Mutating a nanobody against a Rho N-terminal domain-containing protein

The target is a Rho termination factor N-terminal domain-containing protein from Hyphomicrobiales.

Target sequence, possibly one domain of the protein: MSRYTVEITNGTATDAQGTIGYDPPLRTFFLQGFPHPKTDECALWFGTFLEEFLTLESIIKTARAQGYEVRGLKREMILAMLNEAGPPHPPSLGERLGIVR

Starting nanobody: EVKLVESGGGLVQPGGSLRLSCAASGSISDFFNIGWYRQTPGKQRDLVADIYITGGKNYGDSVKGRFTISRDNTKNTVYLQMNSLKPEDTAVYYCYGRDLGMDEYWGQGTQVTVSS

Co-folded model of the target and the binder:
């Protein structure tokens, strides 16, 4: 499981110790930030169940839809996470037969 | 901030060739992926080809073997060589890029018409 420090903002506050990574057992990207001071539960925590976020773009888009921006993603972080994730999901039977686009 | 500008579209006969160019205002090495989509009226935009940050290239099934995507990093330009054109290739072709922050950028589109 790889973890990289990123900056996460919700428009009013910034967590400079946010975490992004890839979880191979769950086959998901994950994003964590804004931990509670007493419990270490995070107000922002995506990627907690099997195949929740198969692509980096999907987890970033979901974070944006909830008002969070992720900053500080660098080339080497992205390449490392993509290497852990491996190729995109295999094409479905419909995609292999050219039925689904 | 980032601008993508297409050129090279036009009218061509079936079996002909065209080369599309997409000039980027920033370094194309800073894109997560960059390439081409096309759209016919009443349909969604479909992937034609792109180049990923890994260097991998993807092609839509209908253009494999006929179209070739390439890039010139010194000119910040991506090319689409389209050979053996068919009437079904008639569409507006858009340059598309996604940066490292996953922001998406679209060019204005260039019309390609394949007709006898």
């Amino acid at each position: 499981m790889s973890r990289y420090t990123v900056e996460i903002t919700n428009g009013t506050a910034t967590d400079a110790q946010g975490t992004i990574g890839y979880d191979p057992p769950l086959r998901t990207f994950f994003l964590q930030g804004f931990p509670h001071p007493k419990t270490d539960e995070c107000a922002l925590w995506f990627g907690t169940f099997l195949e929740e976020f198969l692509t980096l773009e999907s987890i970033i888009k979901t974070a944006r839809a909830q008002g969070y921006e992720v900053r500080g993603l660098k080339r080497e972080m992205i390449l490392a996470m993509l290497n852990e994730a491996g190729p995109p999901h295999p094409p479905s039977l419909g995609e292999r037969l050219g039925i689904v686009r | 901030e980032v601008k993508l500008v297409e050129s090279g579209g036009g009218l061509v006969q079936p079996g002909g060739s065209l080369r599309l160019s997409c000039a980027a205002s920033g370094s194309i090495s800073d894109f997560f992926n960059i390439g081409w989509y096309r759209q016919t009226p009443g349909k969604q935009r479909d992937l034609v080809a792109d180049i990923y940050i890994t260097g991998g290239k993807n092609y839509g099934d209908s253009v494999k073997g006929r179209f070739t995507i390439s890039r010139d990093n010194t000119k910040n330009t991506v090319y689409l060589q389209m050979n053996s054109l068919k009437p079904e290739d008639t569409a507006v072709y858009y340059c598309y890029g996604r940066d490292l922050g996953m922001d998406e950028y679209w060019g204005q589109g260039t019309q390609v018409t394949v007709s006898s």

The site spans the target's helical stretches L56 to R64 and R75 to L82, with the strand and loop residues V70 to K74 between them. Numbering runs sequentially along each chain, with no antibody scheme. All structures and binding outcomes here are computed, and only experiments could confirm them. Each variant is built on and compared with the working design, the best so far.

1. Problem: Binder G101, in CDR3, hydrogen-bonds through its backbone to target R64. What does G101D do? Solution: The variant is predicted to bind better and becomes the working design. The aspartate keeps that bond, forms a salt bridge with target R71 and hydrogen-bonds to the target backbone at G72 and L73. Binder D103 also pairs with that arginine. The side chain probably helps by reaching partners that glycine cannot.

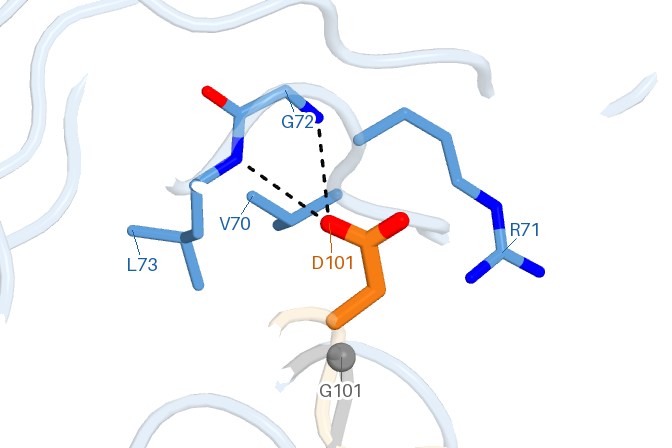
G101D with target V70, R71, G72 and L73, showing the old residue in gray, the new in orange and the target in blue. Throughout, dashed lines are the polar contacts of just the one model drawn; the discussion ignores those that don't recur across predictions.

2. Problem: Binder D101 now engages target R64, R71, G72 and L73. How does D101Y fare? Solution: It ranks far worse, so aspartate stays. The variant cannot be placed reliably on the target, which leaves loss of the negative charge as only a possible cause.

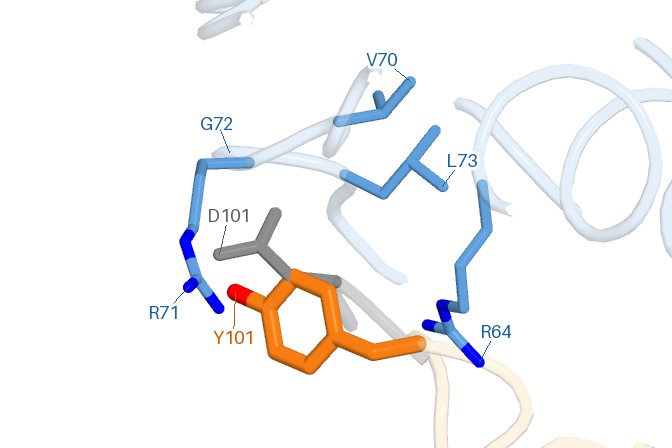
D101Y with target R64, V70, R71, G72 and L73.

3. Problem: The backbone of binder S29, in CDR1, bonds to target R75, while binder M102, in CDR3, lies against target L56, E57 and I60 and bonds to R64. What follows from S29Q with M102F? Solution: The calculation favors the pair, and both are carried forward. The old contacts persist, and F102 also reaches target L73. A rigid ring may fill this largely nonpolar patch better, though this variant cannot separate the two mutations.

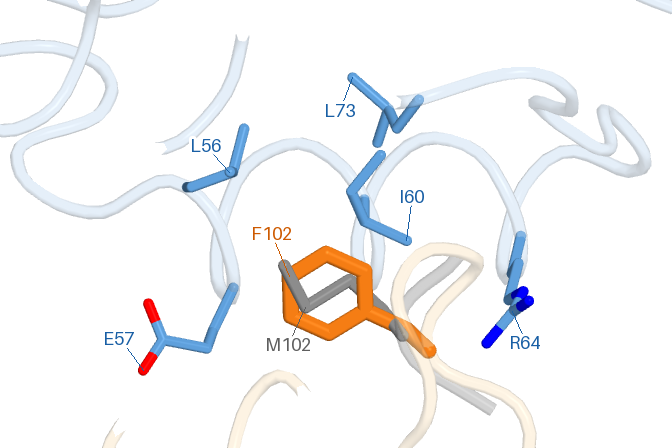
M102F with target L56, E57, I60, R64 and L73.

4. Problem: In CDR3, binder L100 touches target K74, R75 and I78, and binder D103 forms salt bridges with target R64 and R71 while lying near E69. What about L100M with D103N? Solution: This is a poorer predicted binder and is dropped. M100 trades target K74 for L73, N103 has only a hydrogen bond to R64, and binder D101 loses its salt bridge to target R71. Weaker charge pairing is a plausible cause, but methionine may contribute.

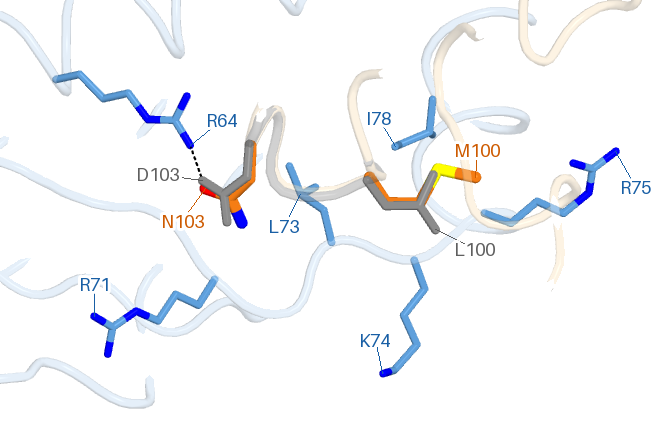
L100M and D103N with target R64, R71, L73, K74, R75 and I78.

5. Problem: Binder F102 rests on target L56, E57, I60 and L73. What happens when F102Y adds a hydroxyl? Solution: The variant is predicted to bind far worse, and phenylalanine stays. Tyrosine loses L73 but keeps the other contacts. Its hydroxyl may be costly to bury among nonpolar side chains.

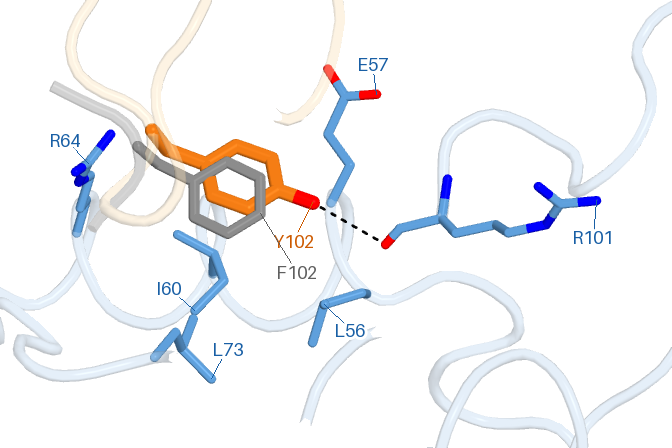
F102Y with target L56, E57, I60, R64, L73 and R101.

6. Problem: Binder F32, in CDR1, touches target E57 and I78, and binder D103 pairs with target R64 and R71. How do F32W and D103S fare together? Solution: They are strongly disfavored by the calculation, and neither is kept. W32 meets target L56, I78 and L82, S103 finds no lasting partner, and binder F102 loses target L73. The missing charge, the bulkier ring or both could be responsible.

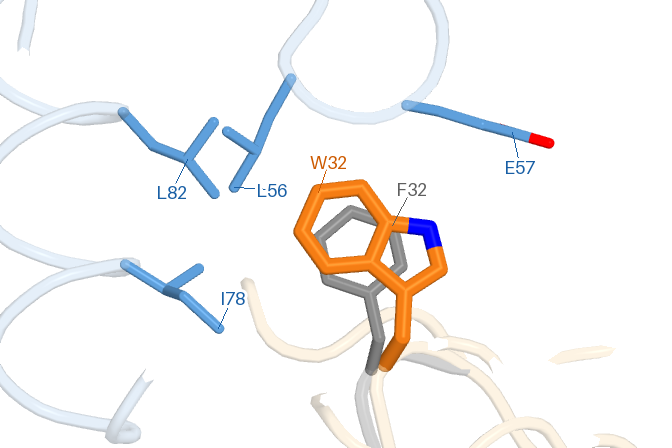
F32W with target L56, E57, I78 and L82.

7. Problem: Binder F32 still touches target E57 and I78, and binder D101 engages target R64, R71 and G72. What comes of F32Y with D101Y? Solution: The variant ranks better and becomes the working design. Y32 lies against target I78 and L82. Y101 spreads over target V70, R71 and L73, bonding to R64 and the backbone of G72 and L73. Binder Q29 and L100 lose contact with target R75, F102 loses its bond to R64, and the binder's own framework R71 comes near the like-charged R75. Broader packing may outweigh these costs. Since D101Y alone ranks far worse in variant 2, its effect seems to depend on F32Y, the intervening S29Q and M102F, or some combination.

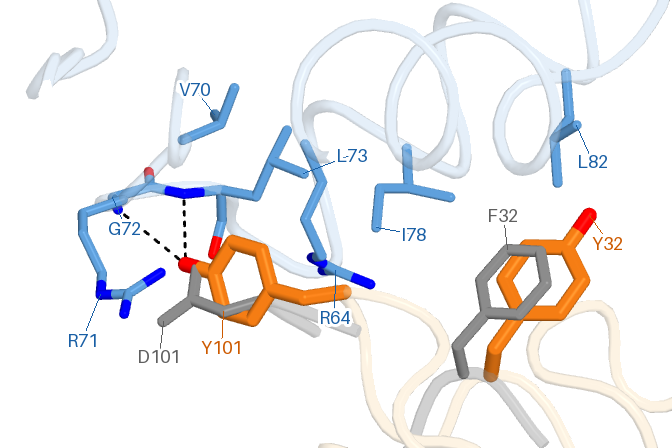
D101Y and F32Y with target R64, V70, R71, G72, L73, I78 and L82.

8. Problem: Binder L100 now contacts target K74 and I78. What does L100F change? Solution: The result is a better predicted binder, and the mutation is kept. F100 covers target L73, K74, R75 and I78, and binder Q29 regains its backbone bond to R75. The broad ring probably suits a surface formed partly by the hydrocarbon stems of lysine and arginine.

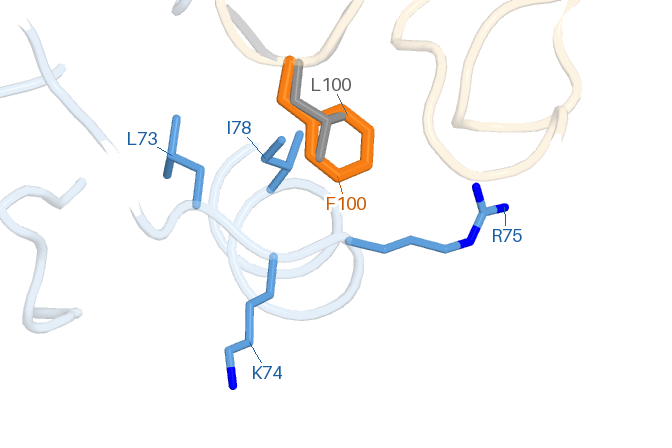
L100F with target L73, K74, R75 and I78.

9. Problem: Binder F102 sits against target L56, E57 and I60. What if F102M restores the starting residue? Solution: The variant ranks far worse, so F102 remains. Methionine touches the same residues, so the contacts do not explain the drop. The ring's shape and rigidity may matter, which would also fit variant 3.

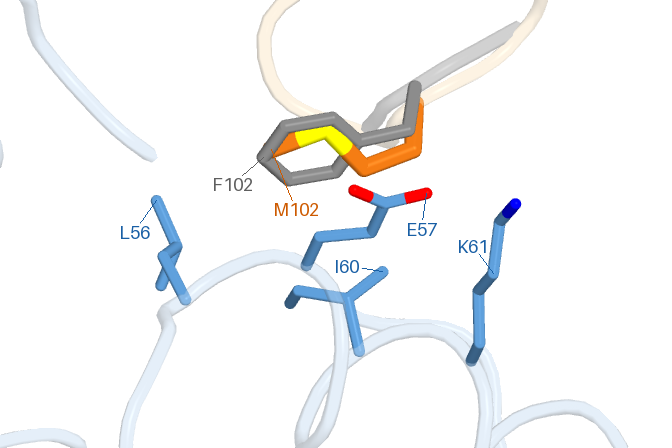
F102M with target L56, E57, I60 and K61.

10. Problem: Binder F100 covers target L73, K74, R75 and I78, and binder F102 covers L56, E57 and I60. How does F100I with F102H compare? Solution: It is predicted to bind far worse and is set aside. No dependable model of the complex emerges. A smaller side chain at 100 and a more polar ring at 102 could each weaken nonpolar packing.

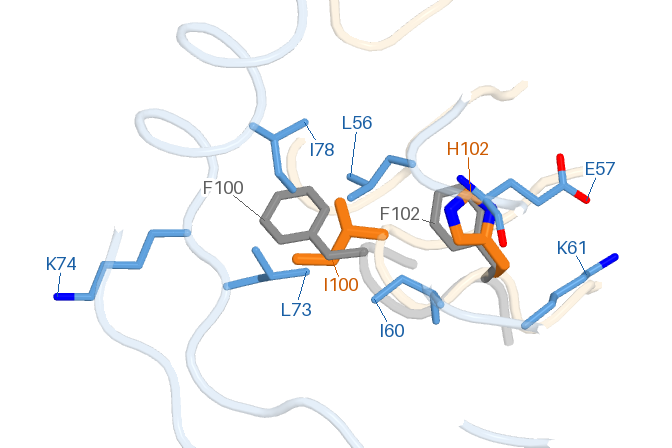
F100I and F102H with target L56, E57, I60, K61, L73, K74 and I78.

11. Problem: Binder Y101 lies along target V70 to L73 and bonds to R64, while binder F102 meets L56, E57 and I60. What do Y101V and F102I do together? Solution: The calculation strongly disfavors them, and both rings stay. V101 retains only the backbone bond to R64, while I102 gains such a bond but loses L56. The nanobody shifts, bringing its Y32 against target L56 and E57 and taking its F100 off L73. Short, branched side chains probably cannot fill the space the rings leave.

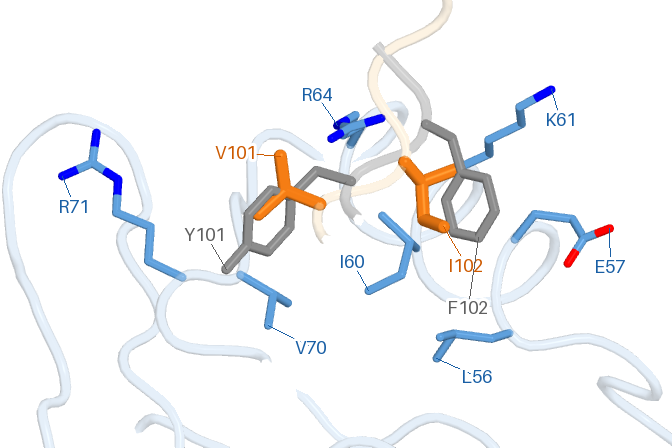
Y101V and F102I with target L56, E57, I60, K61, R64, V70 and R71.

12. Problem: Binder F100 spans target L73, K74, R75 and I78. What is the effect of F100I alone? Solution: It ranks worse and is not adopted. Isoleucine reaches only L73 and I78, and binder Q29 loses its bond to R75, so reduced coverage is the likely cause. The steeper fall in variant 10 suggests that F102H adds a penalty there.

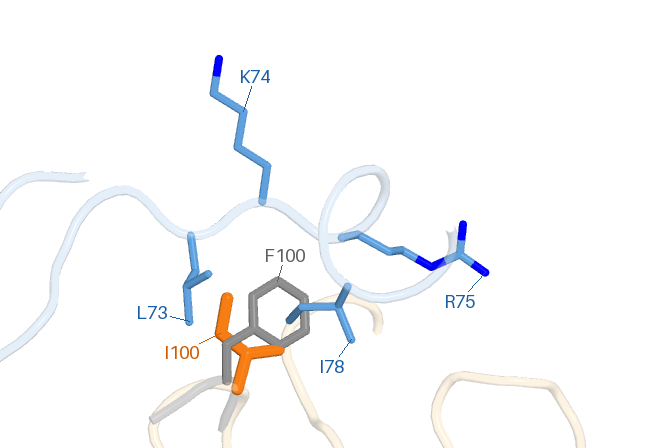
F100I with target L73, K74, R75 and I78.

13. Problem: Binder R98, in CDR3, forms a salt bridge with target E57. What happens when R98E reverses its charge? Solution: The variant is a far poorer predicted binder, and arginine stays. E98 pairs with target K61 but sits near the negative E57. The binder moves, its Y32 and Y52 bonding to E57 while its I53 loses target R75 and I78. Repulsion and lost packing apparently outweigh the new bonds.

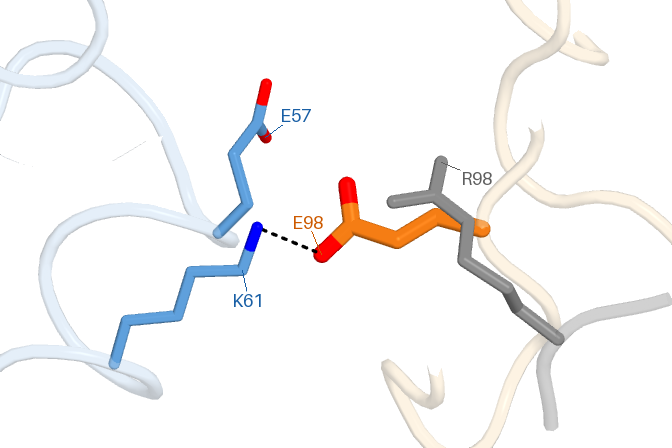
R98E with target E57 and K61.

14. Problem: Binder I53, in CDR2, nestles against target R75, I78 and L79, with a backbone bond to R75. How does I53D fare? Solution: It is predicted to bind far worse, leaving the working design unchanged. Its position on the target is too uncertain to read contacts from. Despite the nearby arginine, a carboxylate probably suits I78 and L79 poorly.

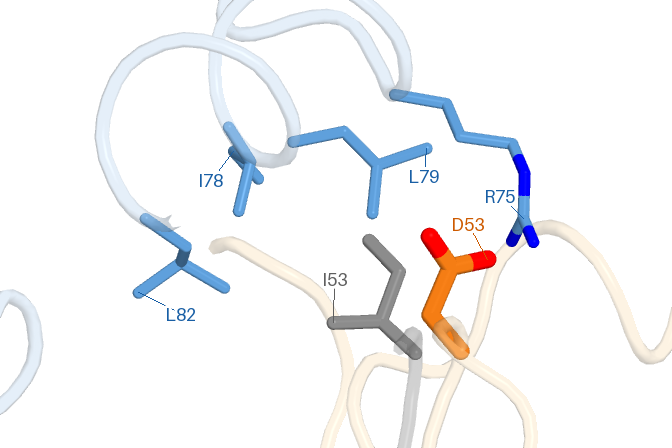
I53D laid onto the working design's pose, with target R75, I78, L79 and L82.

15. Problem: With binder I53 still against target R75, I78 and L79, what does the positive charge of I53K do? Solution: This variant ranks far worse too, and isoleucine is retained. Again there is no trustworthy placement. The failure of both charges suggests that the position needs a nonpolar side chain.

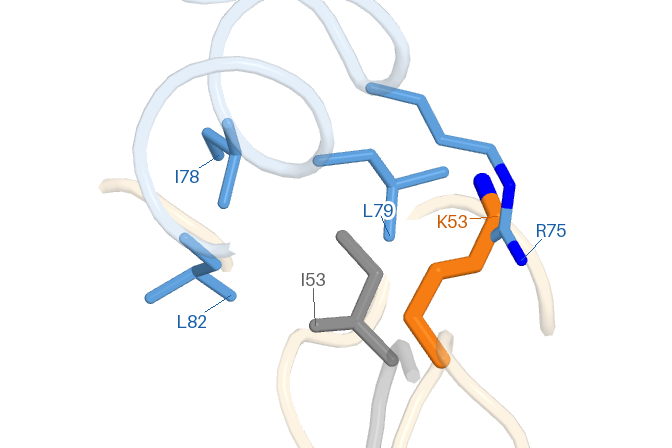
I53K laid onto the working design's pose, with target R75, I78, L79 and L82.

16. Problem: Binder Y101 rests on target V70, R71 and L73 and bonds to R64, G72 and L73. What if Y101S keeps a hydroxyl but removes the ring? Solution: The mutation is disfavored by the calculation, so tyrosine stays. Only the backbone bond to R64 survives, presumably because serine is too short to reach the strand and loop.

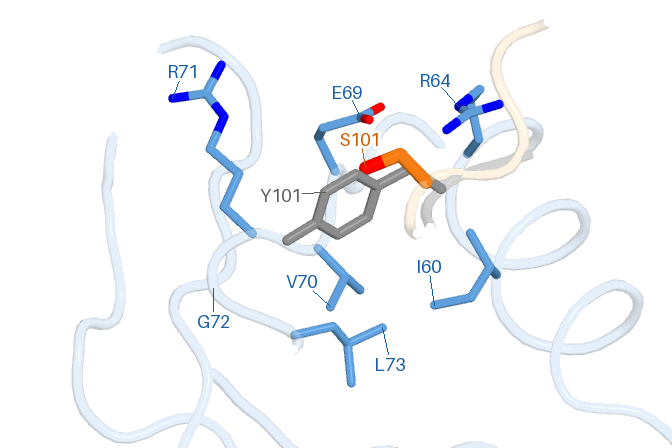
Y101S with target I60, R64, E69, V70, R71, G72 and L73.

The best design overall is variant 8, which carries S29Q, F32Y, L100F, G101Y and M102F and ranks far better than the starting nanobody.

Final sequence: EVKLVESGGGLVQPGGSLRLSCAASGSIQDFYNIGWYRQTPGKQRDLVADIYITGGKNYGDSVKGRFTISRDNTKNTVYLQMNSLKPEDTAVYYCYGRDFYFDEYWGQGTQVTVSS

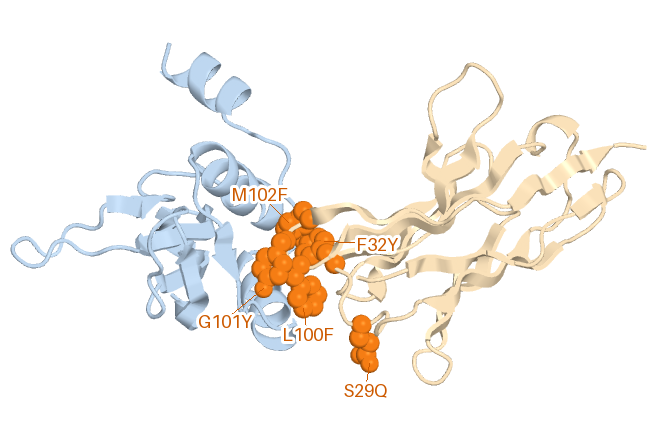
The whole final complex, with the target pale blue, the binder pale orange and side chains that differ from the start as orange spheres.

Against this target, the predictions favor an aromatic run in the binder's CDR3. Phenylalanine at 100 covers target L73 to R75 and I78, where leucine and isoleucine rank lower. Tyrosine at 101 combines packing with hydrogen bonds along target V70 to L73, although it is favored only in the company of other mutations. At 102, facing target L56, E57 and I60, phenylalanine is strongly preferred even to tyrosine or methionine.

Around that core, the predictions favor a nonpolar binder I53 against target I78 and L79, and a positive binder R98 opposite target E57. Binder D103 near target R64, Y32 on target I78 and L82, and Q29 beside target R75 also belong to the favored design, but none is tested alone. The changes to avoid are a charge at 53, a negative charge at 98, smaller side chains at 100 to 102, a polar ring at 102 and, less certainly, loss of the acid at 103.